# A helical minibinder against a putative acetyltransferase

The surface covered by the binder lay mainly toward the C-terminus of a putative acetyltransferase from Aurantimonadaceae. It comprised one face of a helix, the edge of the neighboring strands and a proline-rich loop.

Target sequence: MTSSKSERHEIGVRAAEPSDLDALADIMNGHDYRFGTMRLPHESREAARSRLFERPGQTSLVAEIESEIVGLASLVRLSDRRAHVGLIGMGVRDGWSGRGVGTALLSELIDLADNWLGLVRLELDVYADNGPGIALYRKFGFRDEGVRPAAAIRDGAYADMLMMGRLRPPSPLPGDGIVDP

Starting binder, 94 residues: SEAAIAEYRLIIEILDEGYEDFEEEKKKALQIAYDHYLKQMAEAGPGDYKERARIKRQYEDVARRIRNWYNPEIKDAQDMRAEVQAKLEAELRQ

This is the structural model for those sequences.
């Protein structure tokens, strides 16, 4: 008889759907979520729907544990001379931090960016005091590209924002890579 | 405080996972590049010195680009880990 091992919660990642809007609004109105992101309090459902589902070039993903939505991430493709670039935003539901949710979401977005959309560069901003978020982004190859002092107001105080960027790793096969770092 | 200690430990865990993943990814990418090099060399004629030199240079360039991508990421993870470890140790001395 094999002994049972401690089971990890299975984190499912899927496309966000408009029917998710109420659950996502609850998450985005959470205190820690707003504190760690650029969300304003009291965003209307209509504004959230437009931002999450109606922007050209946007992919929105949710993370679920046991059918409960616990995180949200988005990738917005830029256009014209920046069409090789994607912008990433993400956040985890209050009370669910530290359980691999960010890793699961970011892993799926990077796979989409690198292997399905052919993007060369990903960009994001993160509060400079968000150590866990910065560590997560470093885990996936994002590098510091500069600090914008007092770039946001957060609960009445100015906060610095760290800009981070990631270049797609080079192909191990000659002639496949488009841009070398 | 207990909250700061928990946060520093979480940061270290994330960085250690990233370091392990990068080492494995780098190793796999270098192996794929080397296997491709061996295939091209096997297909080249034994007296075609120009083509064989081109294949070798191409492989060396691919391997260099792979290392140049992964090695700074591995070093940056190690550097941040050391910084956070020092903060954790200082907090534990409280």
């Amino acid at each position: 008889m094999t002994s049972s091992k401690s089971e990890r919660h299975e984190i499912g990642v899927r496309a966000a759907e408009p029917s998710d809007l109420d659950a996502l609004a609850d998450i985005m109105n959470g205190h820690d979520y707003r504190f760690g992101t650029m969300r304003l309090p009291h965003e209307s459902r209509e504004a959230a729907r437009s931002r999450l589902f109606e922007r050209p070039g946007q992919t929105s993903l949710v993370a679920e544990i046991e059918s409960e939505i616990v995180g949200l991430a988005s990738l917005v493709r830029l256009s014209d001379r920046r069409a090789h670039v994607g912008l990433i935003g993400m956040g985890v539901r209050d009370g669910w931090s530290g359980r691999g949710v960010g890793t699961a979401l970011l892993s799926e977005l990077i796979d989409l960016a690198d292997n399905w959309l052919g993007l060369v560069r990903l960009e994001l901003d993160v509060y400079a005091d968000n150590g866990p978020g910065i560590a997560l982004y470093r885990k996936f190859g994002f590098r510091d590209e500069g600090v914008r002092p007092a770039a946001a107001i957060r609960d009445g105080a100015y906060a610095d924002m760290l800009m981070m960027g990631r270049l797609r790793p080079p192909s191990p096969l000659p002639g496949d890579g488009i841009v070398d770092p | 405080s207990e909250a700061a200690i928990a946060e520093y430990r979480l940061i270290i865990e994330i960085l250690d996972e990233g370091y392990e993943d990068f080492e494995e990814e780098k190793k796999k990418a270098l192996q794929i590049a080397y296997d491709h090099y061996l295939k091209q060399m096997a297909e080249a004629g034994p007296g075609d010195y120009k083509e064989r030199a081109r294949i070798k240079r191409q492989y060396e360039d691919v391997a260099r680009r792979i290392r140049n991508w992964y090695n700074p990421e591995i070093k940056d993870a190690q550097d941040m880990r050391a910084e956070v470890q020092a903060k954790l140790e200082a907090e534990l001395r409280q």

Every structure and binding effect described here was predicted by computation rather than measured.

In the starting model, binder helix 1 laid Leu10, Ile11, Ile14 and Leu15 along the target helix around Pro132 and Ala135, while binder Glu17 paired with target Lys139. Farther along, both binder helices gathered around target Pro172, Leu173 and Pro174. Each step made one substitution in the best design so far, called the incumbent.

## The end of the target helix and the adjoining strand

Step 1 introduced F22H into binder helix 1, and predicted recognition of the target was better. The phenylalanine had rested against target Lys139, Phe140 and Gly141, where the helix ended. The histidine instead formed a hydrogen bond to the Lys139 backbone, and binder Trp69 gained contact with target Gly141. The last turn of a helix has carbonyl groups without helical partners, so a ring able to donate a hydrogen bond probably suited this site. F22H was carried forward.

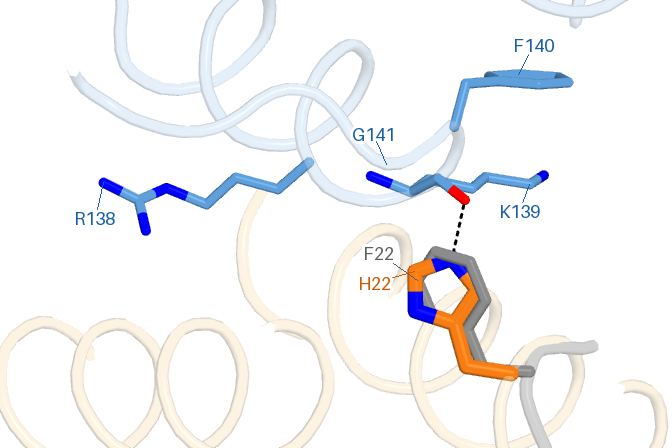
F22H beside target Arg138, Lys139, Phe140 and Gly141, with the old side chain in gray, the new one in orange and target residues in blue. Here and below, any dashes link polar atoms that lie close in one sampled model; the text follows the consensus of the predictions, so the two can differ.

Step 2 produced mutant E73A, in helix 2; its modelled binding was enhanced. The glutamate had lain against target Gly141 and Arg143, whereas the alanine made no lasting contact. Meanwhile, binder His22 gained a hydrogen bond to the backbone of target Arg138. Removing a long, charged side chain may have let the histidine settle more favorably against the helix end. E73A joined F22H in the incumbent.

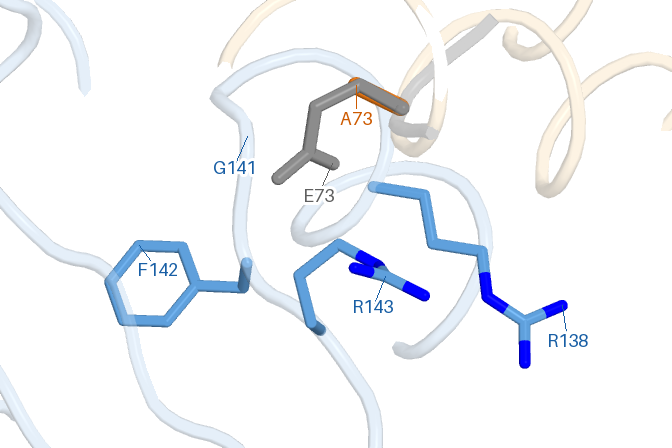
E73A with target Arg138, Gly141, Phe142 and Arg143.

With H22T, in step 3, predicted binding went down. The histidine's hydrogen bonds to the backbone of target Arg138 and Lys139 disappeared, and the threonine only grazed Lys139. Binder Ile14 also lost contact with target Leu136. Threonine can donate a hydrogen bond, but it is short, so the site seemed to call for reach as well as polarity. His22 was retained.

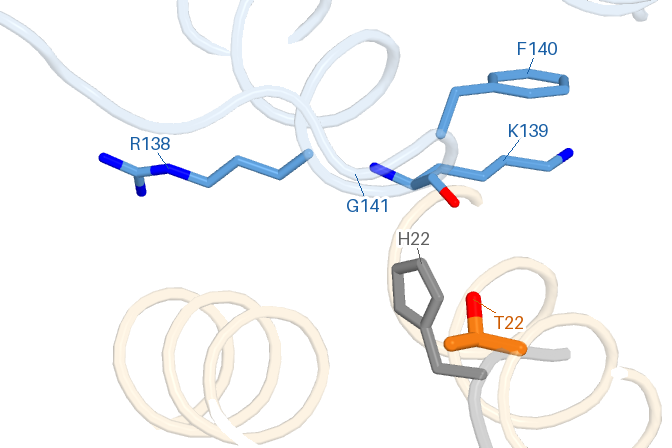
H22T with target Arg138, Lys139, Phe140 and Gly141.

## Binder positions outside the contact surface

The D35E variant of step 4 was predicted to perform on par with the incumbent. Neither aspartate nor glutamate at this helix 1 position engaged the target steadily. The substitution kept the charge and added one methylene group, which presumably changed little that the target could sense. It was not adopted.

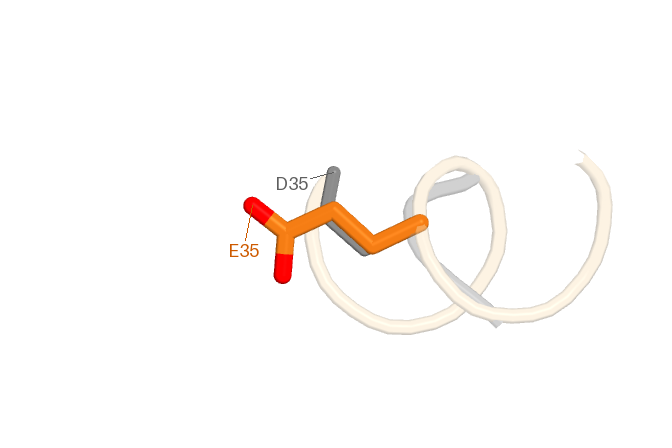
D35E, with no target residue near enough to be drawn.

In the Y49T variant of step 5, computed recognition of the target was intact. This helix 2 position had no persistent target partner with either the aromatic ring or the small, branched threonine. The contact between binder Ile14 and target Leu136 lapsed again, here without evident cost, suggesting that it contributed little. The incumbent kept Tyr49.

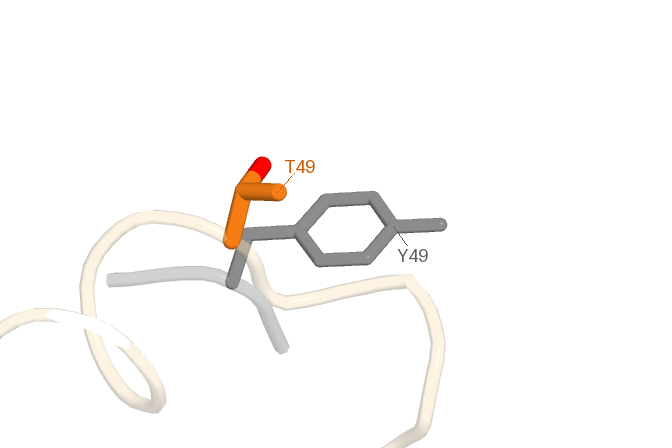
Y49T, with no target residue within drawing range.

## The face of the target helix

Step 6 gave mutant I14R, whose predicted binding was greatly diminished. The isoleucine, in helix 1, had nestled against target Ala135, Leu136 and Lys139. The arginine found no stable partner, and the binder adopted a different placement on the target. A long, positive side chain was probably a poor match for a compact nonpolar patch bordered by a lysine, although bulk and charge could not be separated as causes. Ile14 stayed.

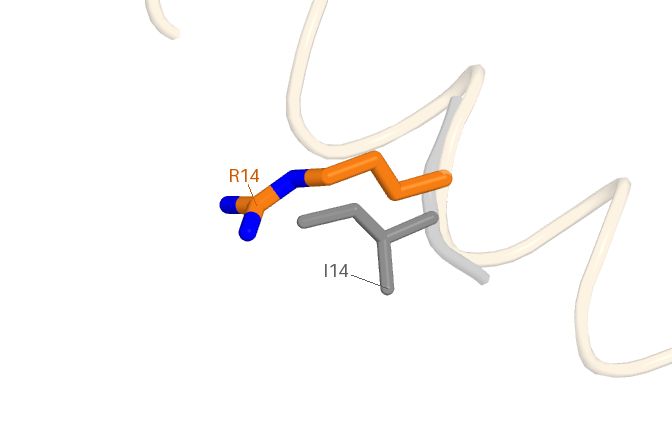
I14R, with the old binder superimposed on the new pose and no target residue close enough to be drawn.

## The proline-rich loop

With V62I, in step 7, modelled binding stayed put. Valine and isoleucine at this helix 2 position both pressed against target Pro172 and Pro174. Proline rings offer nonpolar surfaces that suit either branched side chain, and the extra carbon apparently fitted without adding anything useful. Val62 was kept.

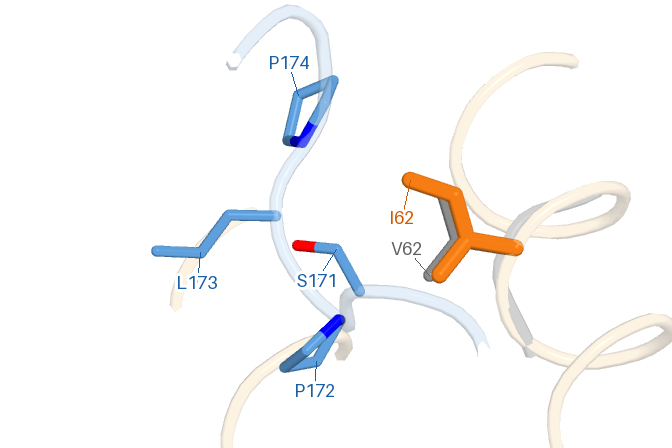
V62I with target Ser171, Pro172, Leu173 and Pro174.

Against the target, the A29F variant of step 8 was expected to perform about as well as the incumbent. The helix 1 alanine had only brushed target Pro172, and the phenylalanine made fuller contact. However, binder Ala33 lost its own contact with that proline, and binder Ile14 parted from target Leu136. Aromatic rings often pair well with proline, but this one may simply have replaced a neighbor's contribution. It was not carried forward.

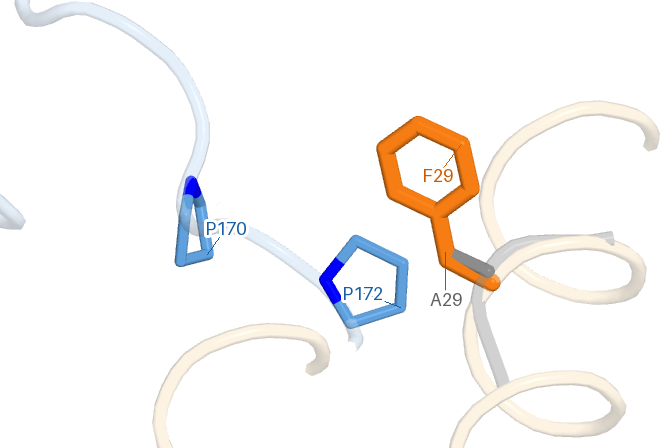
A29F with target Pro170 and Pro172.

## The flanks of the target helix

In the L15N variant of step 9, predicted recognition was essentially unchanged. The helix 1 leucine had leaned on target Ala135, which the asparagine scarcely reached. Binder Glu17 gained packing against target Lys139, while binder Met80 lost contact with target Gly131 and Arg138. These shifts may have offset one another, or the leucine's contact may have been peripheral enough for a polar residue to be tolerated. Leu15 remained.

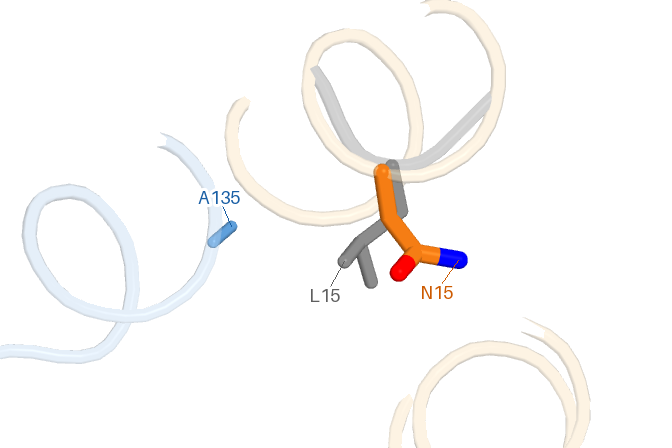
L15N with target Ala135.

Step 10 yielded mutant D76T, in helix 2; its computed binding was diminished. In the incumbent, the aspartate formed a salt bridge with Arg143 on the target strand. The neutral threonine gave up that pairing and lay against target Arg138 instead, while binder Asn68 gained a backbone hydrogen bond with target Arg143. The new contacts apparently did not repay the lost charge pair, and Asp76 was retained.

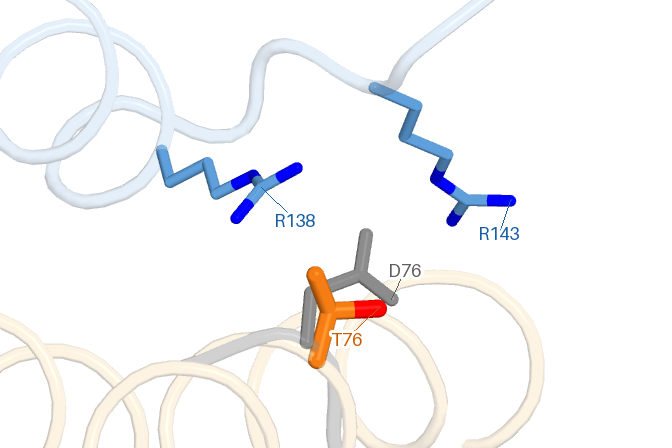
D76T with target Arg138 and Arg143.

With L10E, in step 11, predicted binding held steady. Like the leucine, the glutamate in helix 1 sat against target Gly98 and Pro132, and it added a hydrogen bond to the Gly98 backbone. Binder Ile14 again lost touch with target Leu136. Glutamate's methylene groups may have stood in for leucine, with the cost of drawing a carboxylate out of water cancelling any gain from the bond. The incumbent kept Leu10.

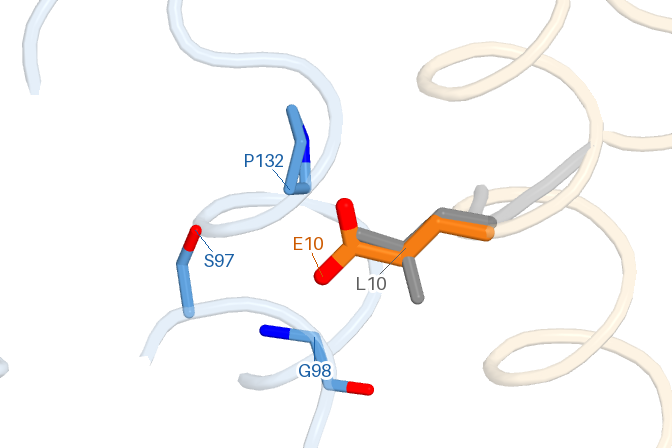
L10E with target Ser97, Gly98 and Pro132.

The E17K variant of step 12 was predicted to perform far worse than the incumbent. The helix 1 glutamate had formed a salt bridge with target Lys139. With lysine in its place, the binder could not be positioned reliably, so no new contacts could be assigned. The likely explanation was that charge reversal turned an attraction into a repulsion. Glu17 stayed.

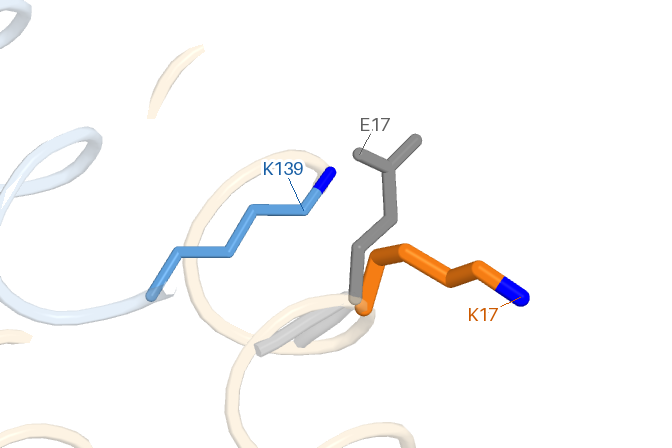
E17K with target Lys139, the variant superimposed on the earlier design's pose.

## Along binder helix 2

In the A53E variant of step 13, modelled recognition of the target was intact. Neither side chain held a contact with the target, so the added charge was probably accommodated by solvent. The contact of binder Ile14 with target Leu136 dropped out, for no evident structural reason. The substitution was not adopted.

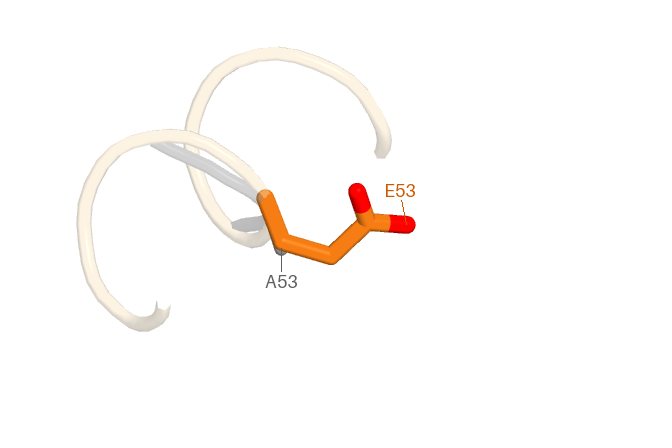
A53E, with no target residue near enough to appear.

Step 14 gave mutant Q58R; its predicted binding was preserved. The glutamine had rested on target Pro174, whereas the arginine only skimmed Pro174 and Gly175, and binder Ile14 moved off target Leu136. Neither of those loop residues offered a charged partner for arginine, and the looser fit seemed to cost little. Gln58 remained.

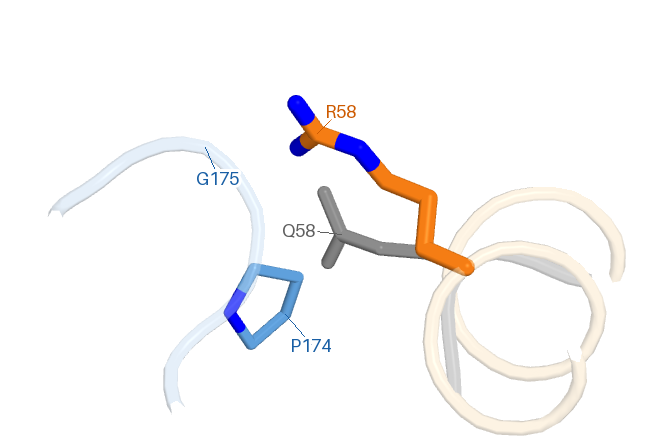
Q58R with target Pro174 and Gly175.

With A77V, in step 15, predicted binding went up. The alanine had made no sustained contact, but the valine reached target Arg138. Binder Glu17 also gained packing against target Lys139, while binder Ile14 lost target Leu136. Arginine has a hydrocarbon stem beneath its charged tip, and valine's methyl groups plausibly filled a gap beside it. Both accompanying shifts had appeared separately in neutral variants, which pointed to the new valine contact as the likelier cause. A77V entered the incumbent.

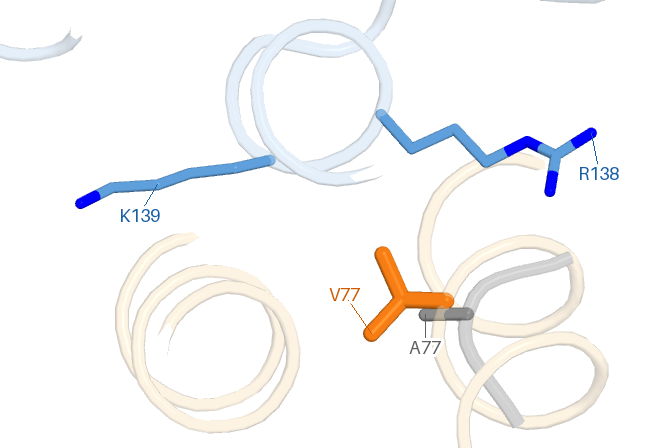
A77V with target Arg138 and Lys139.

## The interface as a whole

The best design combined F22H, E73A and A77V. Its predicted binding was far better than that of the starting binder, and its interface was modelled with confidence.

Final binder: SEAAIAEYRLIIEILDEGYEDHEEEKKKALQIAYDHYLKQMAEAGPGDYKERARIKRQYEDVARRIRNWYNPAIKDVQDMRAEVQAKLEAELRQ

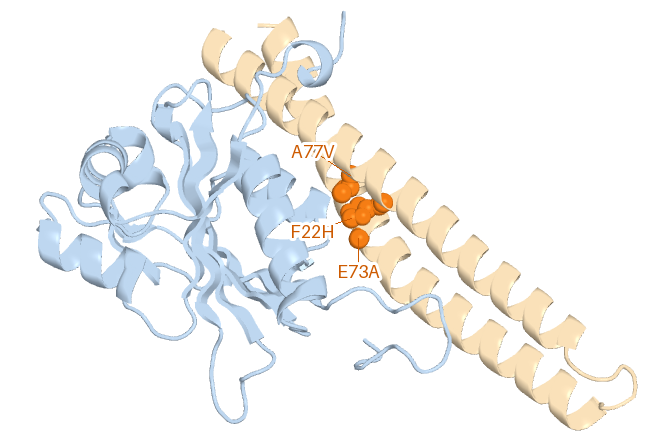
The whole final complex, with the target in pale blue, the binder in pale orange and the side chains changed by F22H, E73A and A77V as orange spheres.

The predictions favored a binder closely matched to the end of the target helix and the adjoining strand. Around target Lys139, they favored a nonpolar side chain such as isoleucine at binder position 14, an acid at 17, and a hydrogen-bond donor at 22 long enough to reach the backbone, as histidine was. On binder helix 2, they favored a small residue at 73, an acid at 76 to pair with target Arg143, and a modest nonpolar group at 77 to join binder Met80 against target Arg138.

The target's proline-rich loop was covered by binder Ile32, Ala33, His36, Val62, Ile66 and Trp69, among others. Most of these were never varied, so their importance was suggested only by their contacts, and larger side chains at binder positions 29, 58 and 62 brought no predicted gain. The changes that the predictions warned against were threonine at binder position 22 or 76 and, most strongly, a long, positive side chain at 14 or 17.